Mutating a minibinder against IrrE N-terminal-like domain-containing protein

The target is IrrE N-terminal-like domain-containing protein.

Target sequence: MRHHNHLTQSQNINDSLDKIVNFFNEIGISWSFGNVNSSTFLPGIEVKHGALVIDRQKLKHPGDLLHEAGHIAVTTRLKRLKFCGDAKSIGHKGGEEMAAIAWSWAALNYIGLSPEVVFHQQGYKGASESLIDAFENQGGFGHPLLSYWLMCEPQGTLGGYPKMSRWLREN

Starting binder sequence: MNFKDFEFDEDLIRLIRYYAKKGKKENLKFFLKFLKKMGFEDVFSYLKDEEYFEFYVELAKIYPEVLQ

Here is the predicted structure of the unmutated complex.
Amino acid sequence: MRHHNHLTQSQNINDSLDKIVNFFNEIGISWSFGNVNSSTFLPGIEVKHGALVIDRQKLKHPGDLLHEAGHIAVTTRLKRLKFCGDAKSIGHKGGEEMAAIAWSWAALNYIGLSPEVVFHQQGYKGASESLIDAFENQGGFGHPLLSYWLMCEPQGTLGGYPKMSRWLREN
Amino acid sequence: MNFKDFEFDEDLIRLIRYYAKKGKKENLKFFLKFLKKMGFEDVFSYLKDEEYFEFYVELAKIYPEVLQ
């Protein structure tokens, strides 16, 4: 049994962080608390060997974890353990970025978090409000790739996106 | 996320083809505006030169400033 004593014993982290890491435990994304270099692109977040390292002192936006988890999730199972540092380092490009955004929207819905947790004012070059509107009212973006990778049924079908049948990409 | 760190790729083309063929025009309009804001402007040249020309013409009627 994997044991994350820091999570189960700590209540000094806000409710969003607790819900997010509980979701990671449910879907099989590895994570731990640790120290993260102050130079990381997303404050307080680093990826090492497909696992999220969370620095409670430097973390500004807990929802950034869902964006990074989205990149881990859309990485194939065989490549996921090689994922260290920036998603660009594992070959992620515009397509995976769009898919990670769509994945994080599905995760928000599943967890029951406010969209502003992920799509906050300091992210996405100021496009967060437009992204929330797009997903709430216009069907969102990127989810056709998730369907293509067999992670969900197509939007508009019974049980389709944003419901996920598979949170972690196989192939 | 900073889009200057991510390159244009085949999966992004796949998304554009999906929305050009199957998406509602307003969904495509929001997607193209988002891509432009995030620095993927070069993708619009690809849309003009491929099998999507009819869709490019229709989009230019709805959202010409994104496509210019």

All structures and binding outcomes here are computed predictions, and none has been measured in an experiment.

1. What do L15→P, E26→A and F31→W do to the starting binder? The variant is predicted to bind worse. In the parent, L15 lies against target M98, G142, P144 and L145, F31 meets target M98 and F141, and E26 has no lasting contact. The variant cannot be placed reliably on the target, so its contacts are unknown. Proline may disrupt the first helix, and tryptophan may be too bulky.

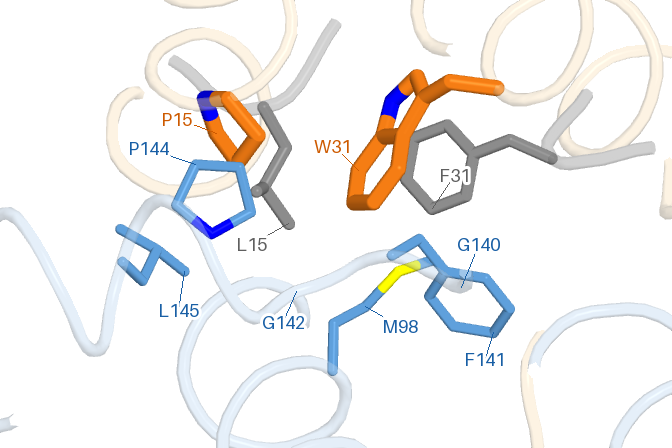
L15→P and F31→W near target M98, F141, P144 and L145, with old side chains in gray, new ones in orange and target residues in blue. Dashes in these pictures mark polar contacts in a single prediction; the text counts only contacts that most of the models share.

2. How does the single mutation F8→Q, in a binder loop, fare? It is predicted to bind much better, and the variant becomes the parent. Both side chains only graze target K93, so direct contacts do not explain the gain. Elsewhere, binder D9 and K37 gain hydrogen bonds to the target backbone at G94 and K125, respectively, while binder F3 and D5 lose contacts. A polar residue may let the loop settle differently.

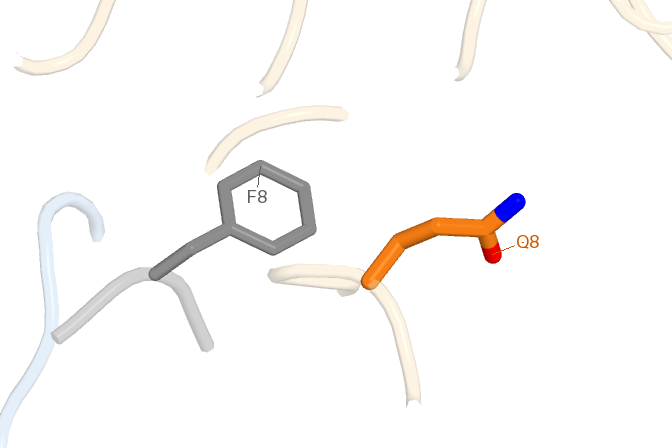
F8→Q, with the old binder overlaid on the new pose and no target residue near enough to draw.

3. What if the second helix takes F30→M and F31→M? Predicted binding is about the same, and the parent stays. Binder position 30 trades target S130 for Q138 while keeping A134 and F141, and position 31 still touches target M98 and F141. Flexible, nonpolar methionine seems able to stand in for these rings.

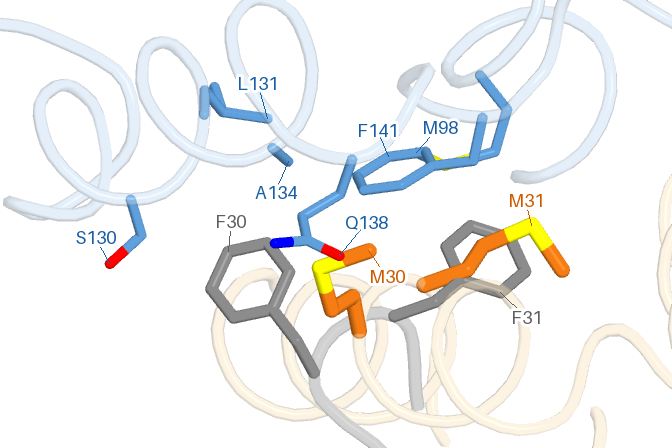
F30→M and F31→M beside target M98, S130, A134, Q138 and F141.

4. What follows from F31→H and F34→I in the same helix? This pair is predicted to bind much worse. H31 forms a hydrogen bond to the backbone of target G140 but gives up target M98. F34 reaches target M98, I101, A127 and L131, whereas I34 meets only S130 and L131. The new bond probably cannot repay the lost nonpolar contact around target M98.

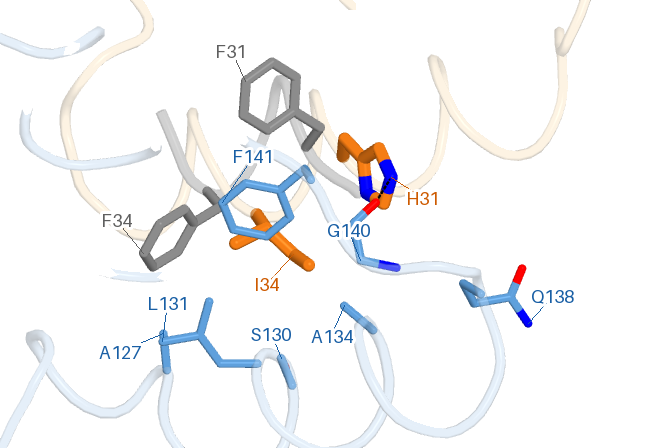
F34→I and F31→H with target S130, L131, G140 and F141.

5. How do R14→Q, F34→M and M38→I compare with the parent? Together they are predicted to bind much worse. Q14 loses the arginine's contact with target Y148, and M34 lies against target S130, L131 and F141, away from M98 and I101. I38 touches target M98 in place of Y124 and K125. Any of these changes could account for the drop.

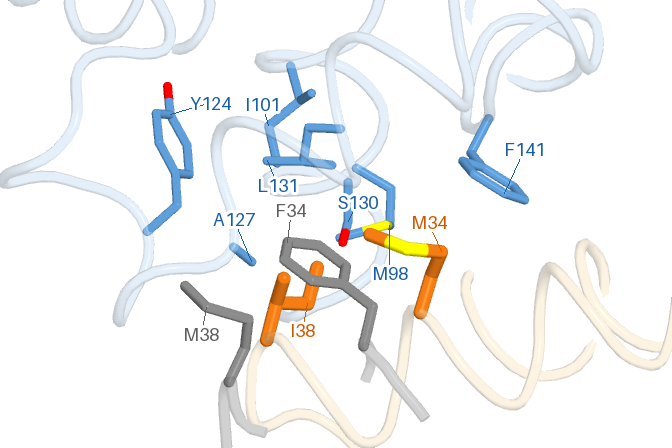
F34→M and M38→I among target M98, I101, Y124, L131 and F141.

6. What happens with F31→V and F34→N? The binder is predicted to bind much worse. Both parent rings touch target M98, but the variant has no dependable pose to compare. Shrinking one side chain and making the other polar plausibly leaves a poor match for this hydrophobic patch.

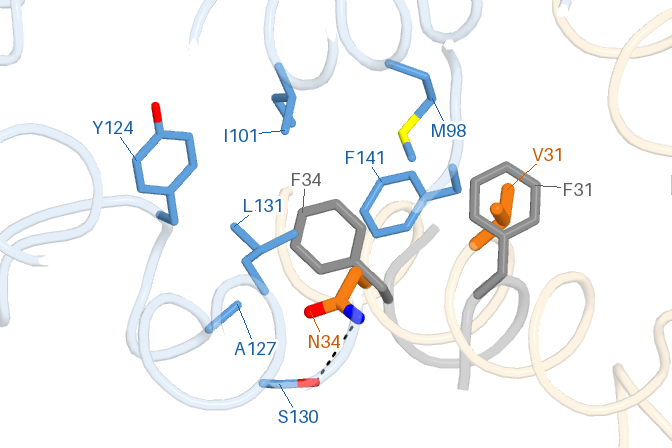
F34→N and F31→V near target M98, I101, L131 and F141.

7. What about E7→N in the loop, with L12→I and L15→M in the first helix? This variant is predicted to bind much worse. Position 7 loses only a faint contact with target K93, I12 still meets target G94, and M15 keeps the leucine's partners. Binder K37 lets go of target K125, but the contacts do little to explain so large a decline.

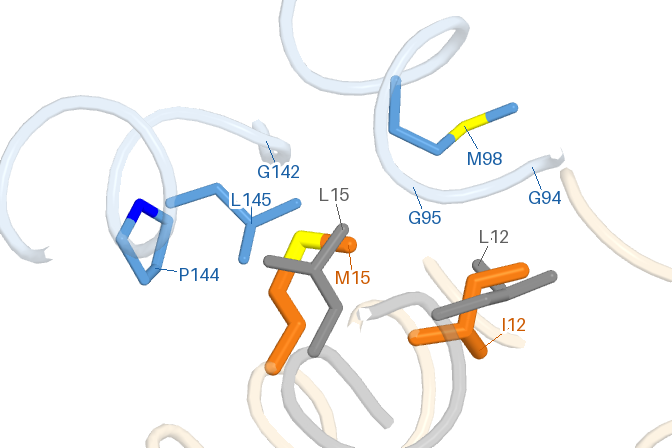
L15→M and L12→I alongside target G94, M98, P144 and L145.

8. Where do R14→F, N27→Q and F31→L lead? The result is predicted to bind better, and all three mutations pass into the parent. F14 keeps the arginine's contact with target Y148 and adds P144 and L145, a nonpolar surface suited to a ring. The longer Q27 leaves target F141 but hydrogen-bonds to the target backbone at G140 as well as Q138. L31 retains target M98 and F141. The added contacts may both help, though no mutation is tested alone.

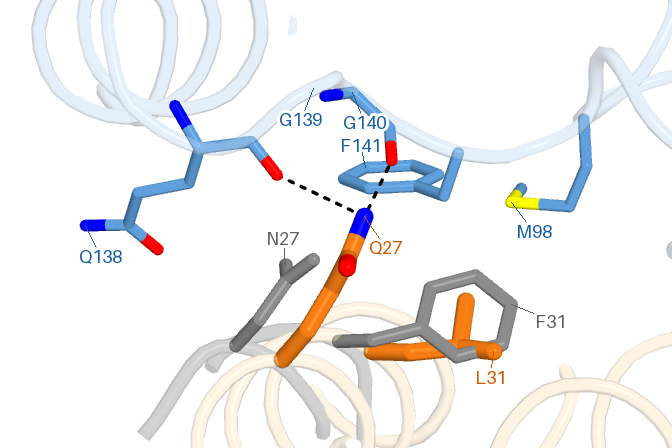
N27→Q and F31→L with target M98, Q138, G140 and F141.

9. Do E7→D, L12→A and K37→A make a difference? Predicted binding is essentially unchanged, so they are not kept. A12 only brushes target G94 and G95, where leucine sits snugly, and A37 loses the lysine's hydrogen bonds to target K125. In possible compensation, the D7 backbone bonds to target K93, and binder D11 settles against target G95, E96 and W149.

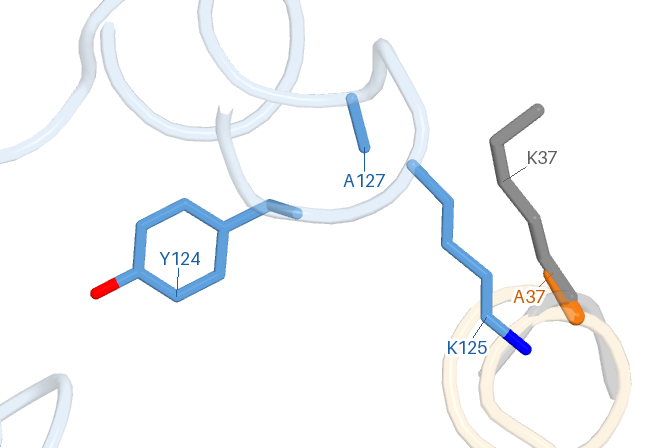
K37→A next to target Y124, K125 and A127.

10. How does the binder respond to D11→L, F30→A and Q68→L? It is predicted to bind better, making this the new parent. D11 puts a negative charge near target E96, whereas L11 rests against target G95, E96 and L145 without that repulsion. A30 keeps target F141 but sheds S130, L131 and A134, and position 68 has no stable contact either way. Relief of the charge clash is a plausible cause, although it is not isolated.

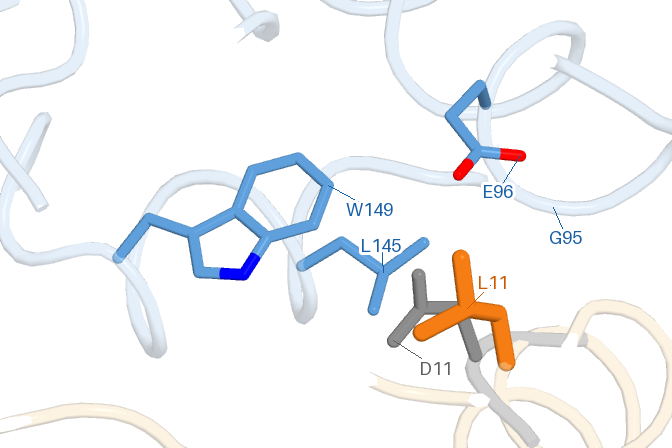
D11→L beside target G95, E96, L145 and W149.

11. What does L47→I do on its own in the third helix? The variant is predicted to bind worse. Neither residue holds a contact with the target, so the interface offers no explanation. Isoleucine branches close to the backbone and may fit the binder's own helix less well.

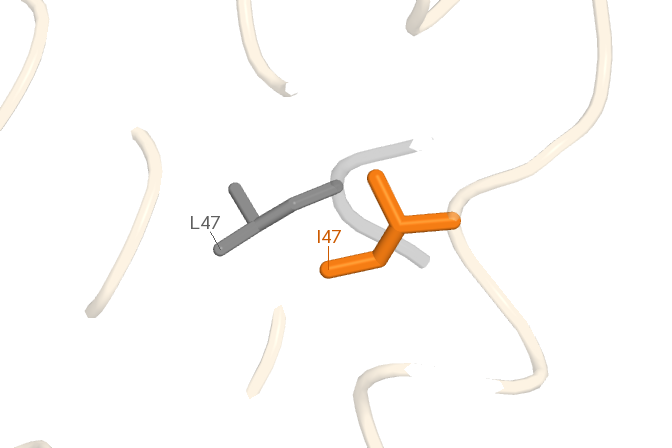
L47→I, with the old binder superimposed on the new pose and no target residue within drawing range.

12. What comes of pairing I16→M with F34→A? The pair is predicted to bind better and is carried forward. Position 16 has no lasting target contact before or after. A34 keeps only target F141, giving up M98, I101, Y124, A127 and L131, but binder M38 now reaches target M98 and I101. Removing the ring may make room for that methionine, though M16 could also contribute through the binder's fold.

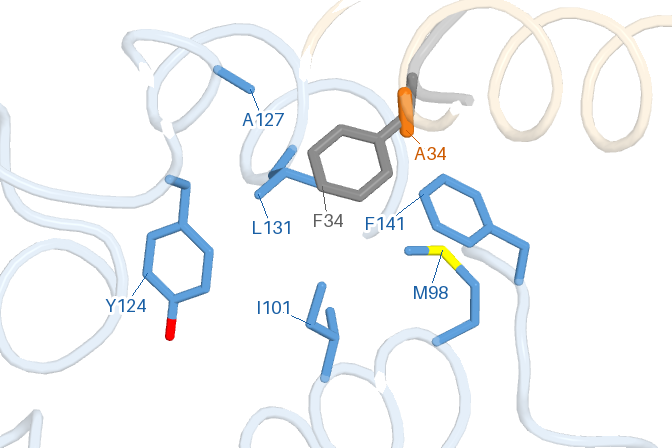
F34→A among target M98, I101, Y124, A127, L131 and F141.

13. What is the effect of N2→T and E26→G? The variant is predicted to bind about as well as the parent, which stays. Binder position 2 has no regular partner in either form, and G26 loses most of the glutamate's contact with target Q138. That contact appears to matter little.

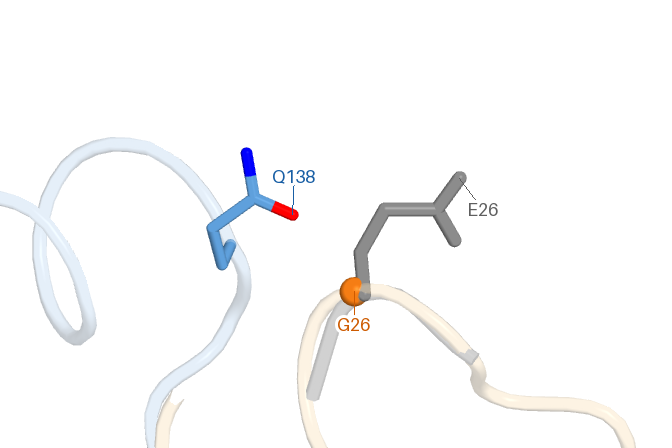
E26→G next to target Q138.

14. How do L12→E, L15→N and K37→R turn out? With them, the binder is predicted to bind worse. All gain hydrogen bonds to the target backbone: E12 at G94 and G95, N15 at L145, and R37 at G126. However, E12 brings a like charge close to target E96, and N15 loses the leucine's contact with target M98, as do binder M38 and F40. Repulsion and the burial of polar groups probably outweigh the new bonds.

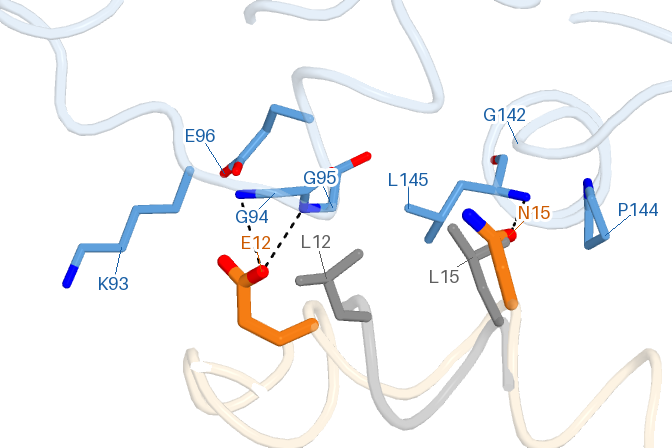
L15→N and L12→E with target G94, G95, E96, P144 and L145.

15. What if E7→K, A30→E and A34→L are combined? The combination is predicted to bind much worse. K7 loses a slight contact with target K93, E30 loses the alanine's contact with target F141, and L34 touches target L131 as well as F141. The whole binder shifts, and its L11, Y19 and Q27 each lose contact with part of the target. Larger side chains at 30 and 34 may no longer fit this parent's pose.

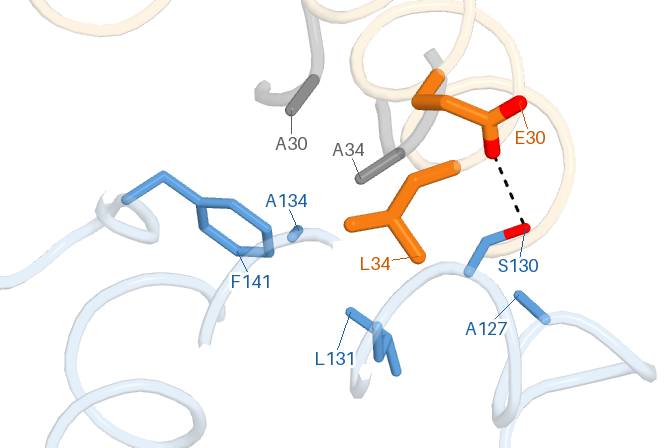
A34→L and A30→E near target S130, L131, A134 and F141.

16. How does a variant with Y18→D, E26→K and A34→F perform? It is predicted to bind worse. D18 still meets target P144, though without an aromatic face, and K26 only skims target Q138. F34 regains its broad contacts, including target M98 and I101, while binder M38 loses those same residues. This supports the idea that F34 and M38 compete for space, but the other mutations may share the blame.

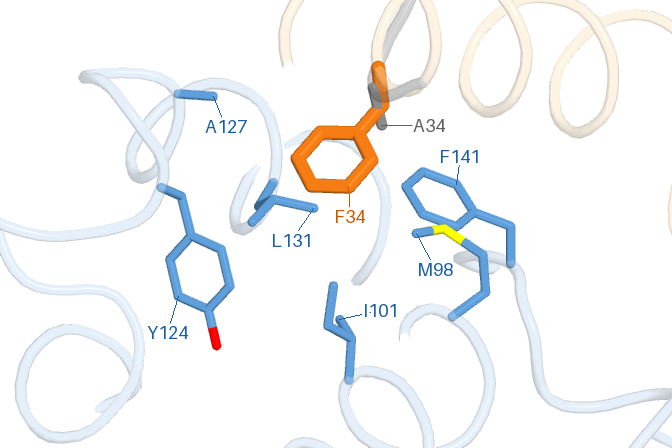
A34→F amid target M98, I101, Y124, A127, L131 and F141.

17. What do E7→D, Y19→F and F40→Y bring? Predicted binding stays level, and the parent is retained. D7 loses a marginal contact with target K93. F19 lacks the tyrosine's hydrogen bonds to target G142 and H143 but still lies against F141, H143 and P144, while Y40 keeps target G94, E97 and M98. At both aromatic positions, the ring seems to matter more than the hydroxyl.

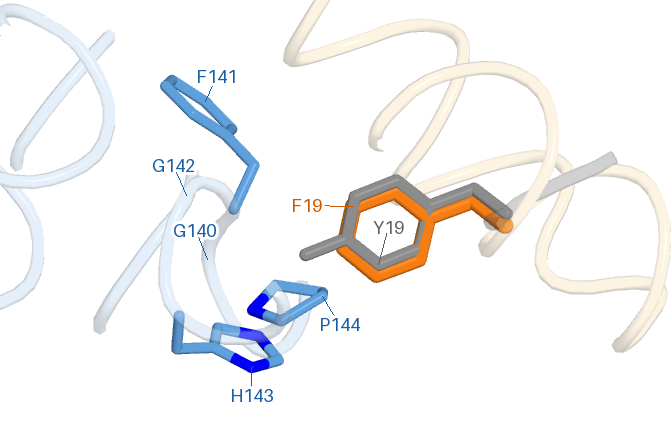
Y19→F beside target F141, G142, H143 and P144.

18. How do K4→E and E26→G affect the binder? There is no appreciable change in predicted binding, and neither is adopted. K4 has no stable partner, E4 merely grazes target R169, and G26 again loosens the contact with target Q138. Both binder positions appear peripheral.

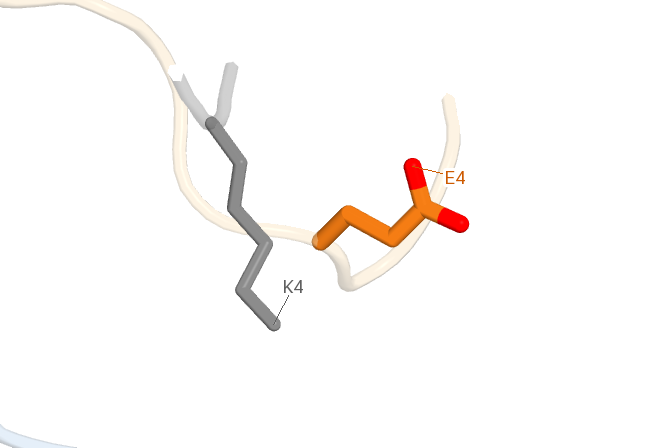
K4→E, with the old binder placed over the new pose and no target residue close enough to show.

The best design overall is variant 12, which is predicted to bind much better than the starting binder and has a confidently modelled interface. It carries F8→Q, D11→L, R14→F, I16→M, N27→Q, F30→A, F31→L, F34→A and Q68→L.

Final binder sequence: MNFKDFEQDELLIFLMRYYAKKGKKEQLKALLKALKKMGFEDVFSYLKDEEYFEFYVELAKIYPEVLL

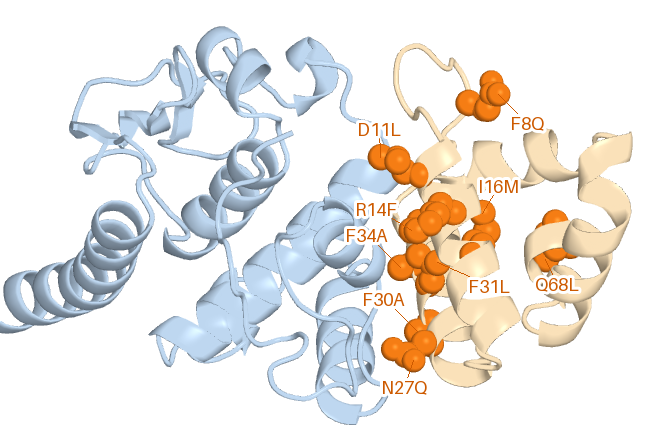
The whole final complex, with the target in pale blue, the binder in pale orange and side chains that differ from the start as orange spheres.

What does this target want from a binder? The predictions favor nonpolar cover over target M98, F141, P144 and L145, bordered by hydrogen bonds to the target backbone. On the binder's first helix, that means leucines at 11, 12 and 15 and aromatic rings at 14, 18 and 19. Binder L31, L35, M38 and F40 gather around target M98, with methionine also tolerated at 31 and tyrosine at 40. In this setting, small residues are favored at binder positions 30 and 34, against target F141. Binder D9 bonds to the target backbone at G94 and G95, and binder Q27 does so at G139 and G140. Glutamine is strongly favored over phenylalanine at binder position 8, despite scarcely meeting the target.

The predictions argue against acidic residues at binder positions 11 and 12, near target E96, and against polar replacements at 15 and 31 that give up target M98. They also disfavor proline at 15, refilling position 34 once M38 has moved in, and isoleucine at 47. Most of these preferences are inferred from mutations made in groups, and even conservative replacements can lower predicted binding.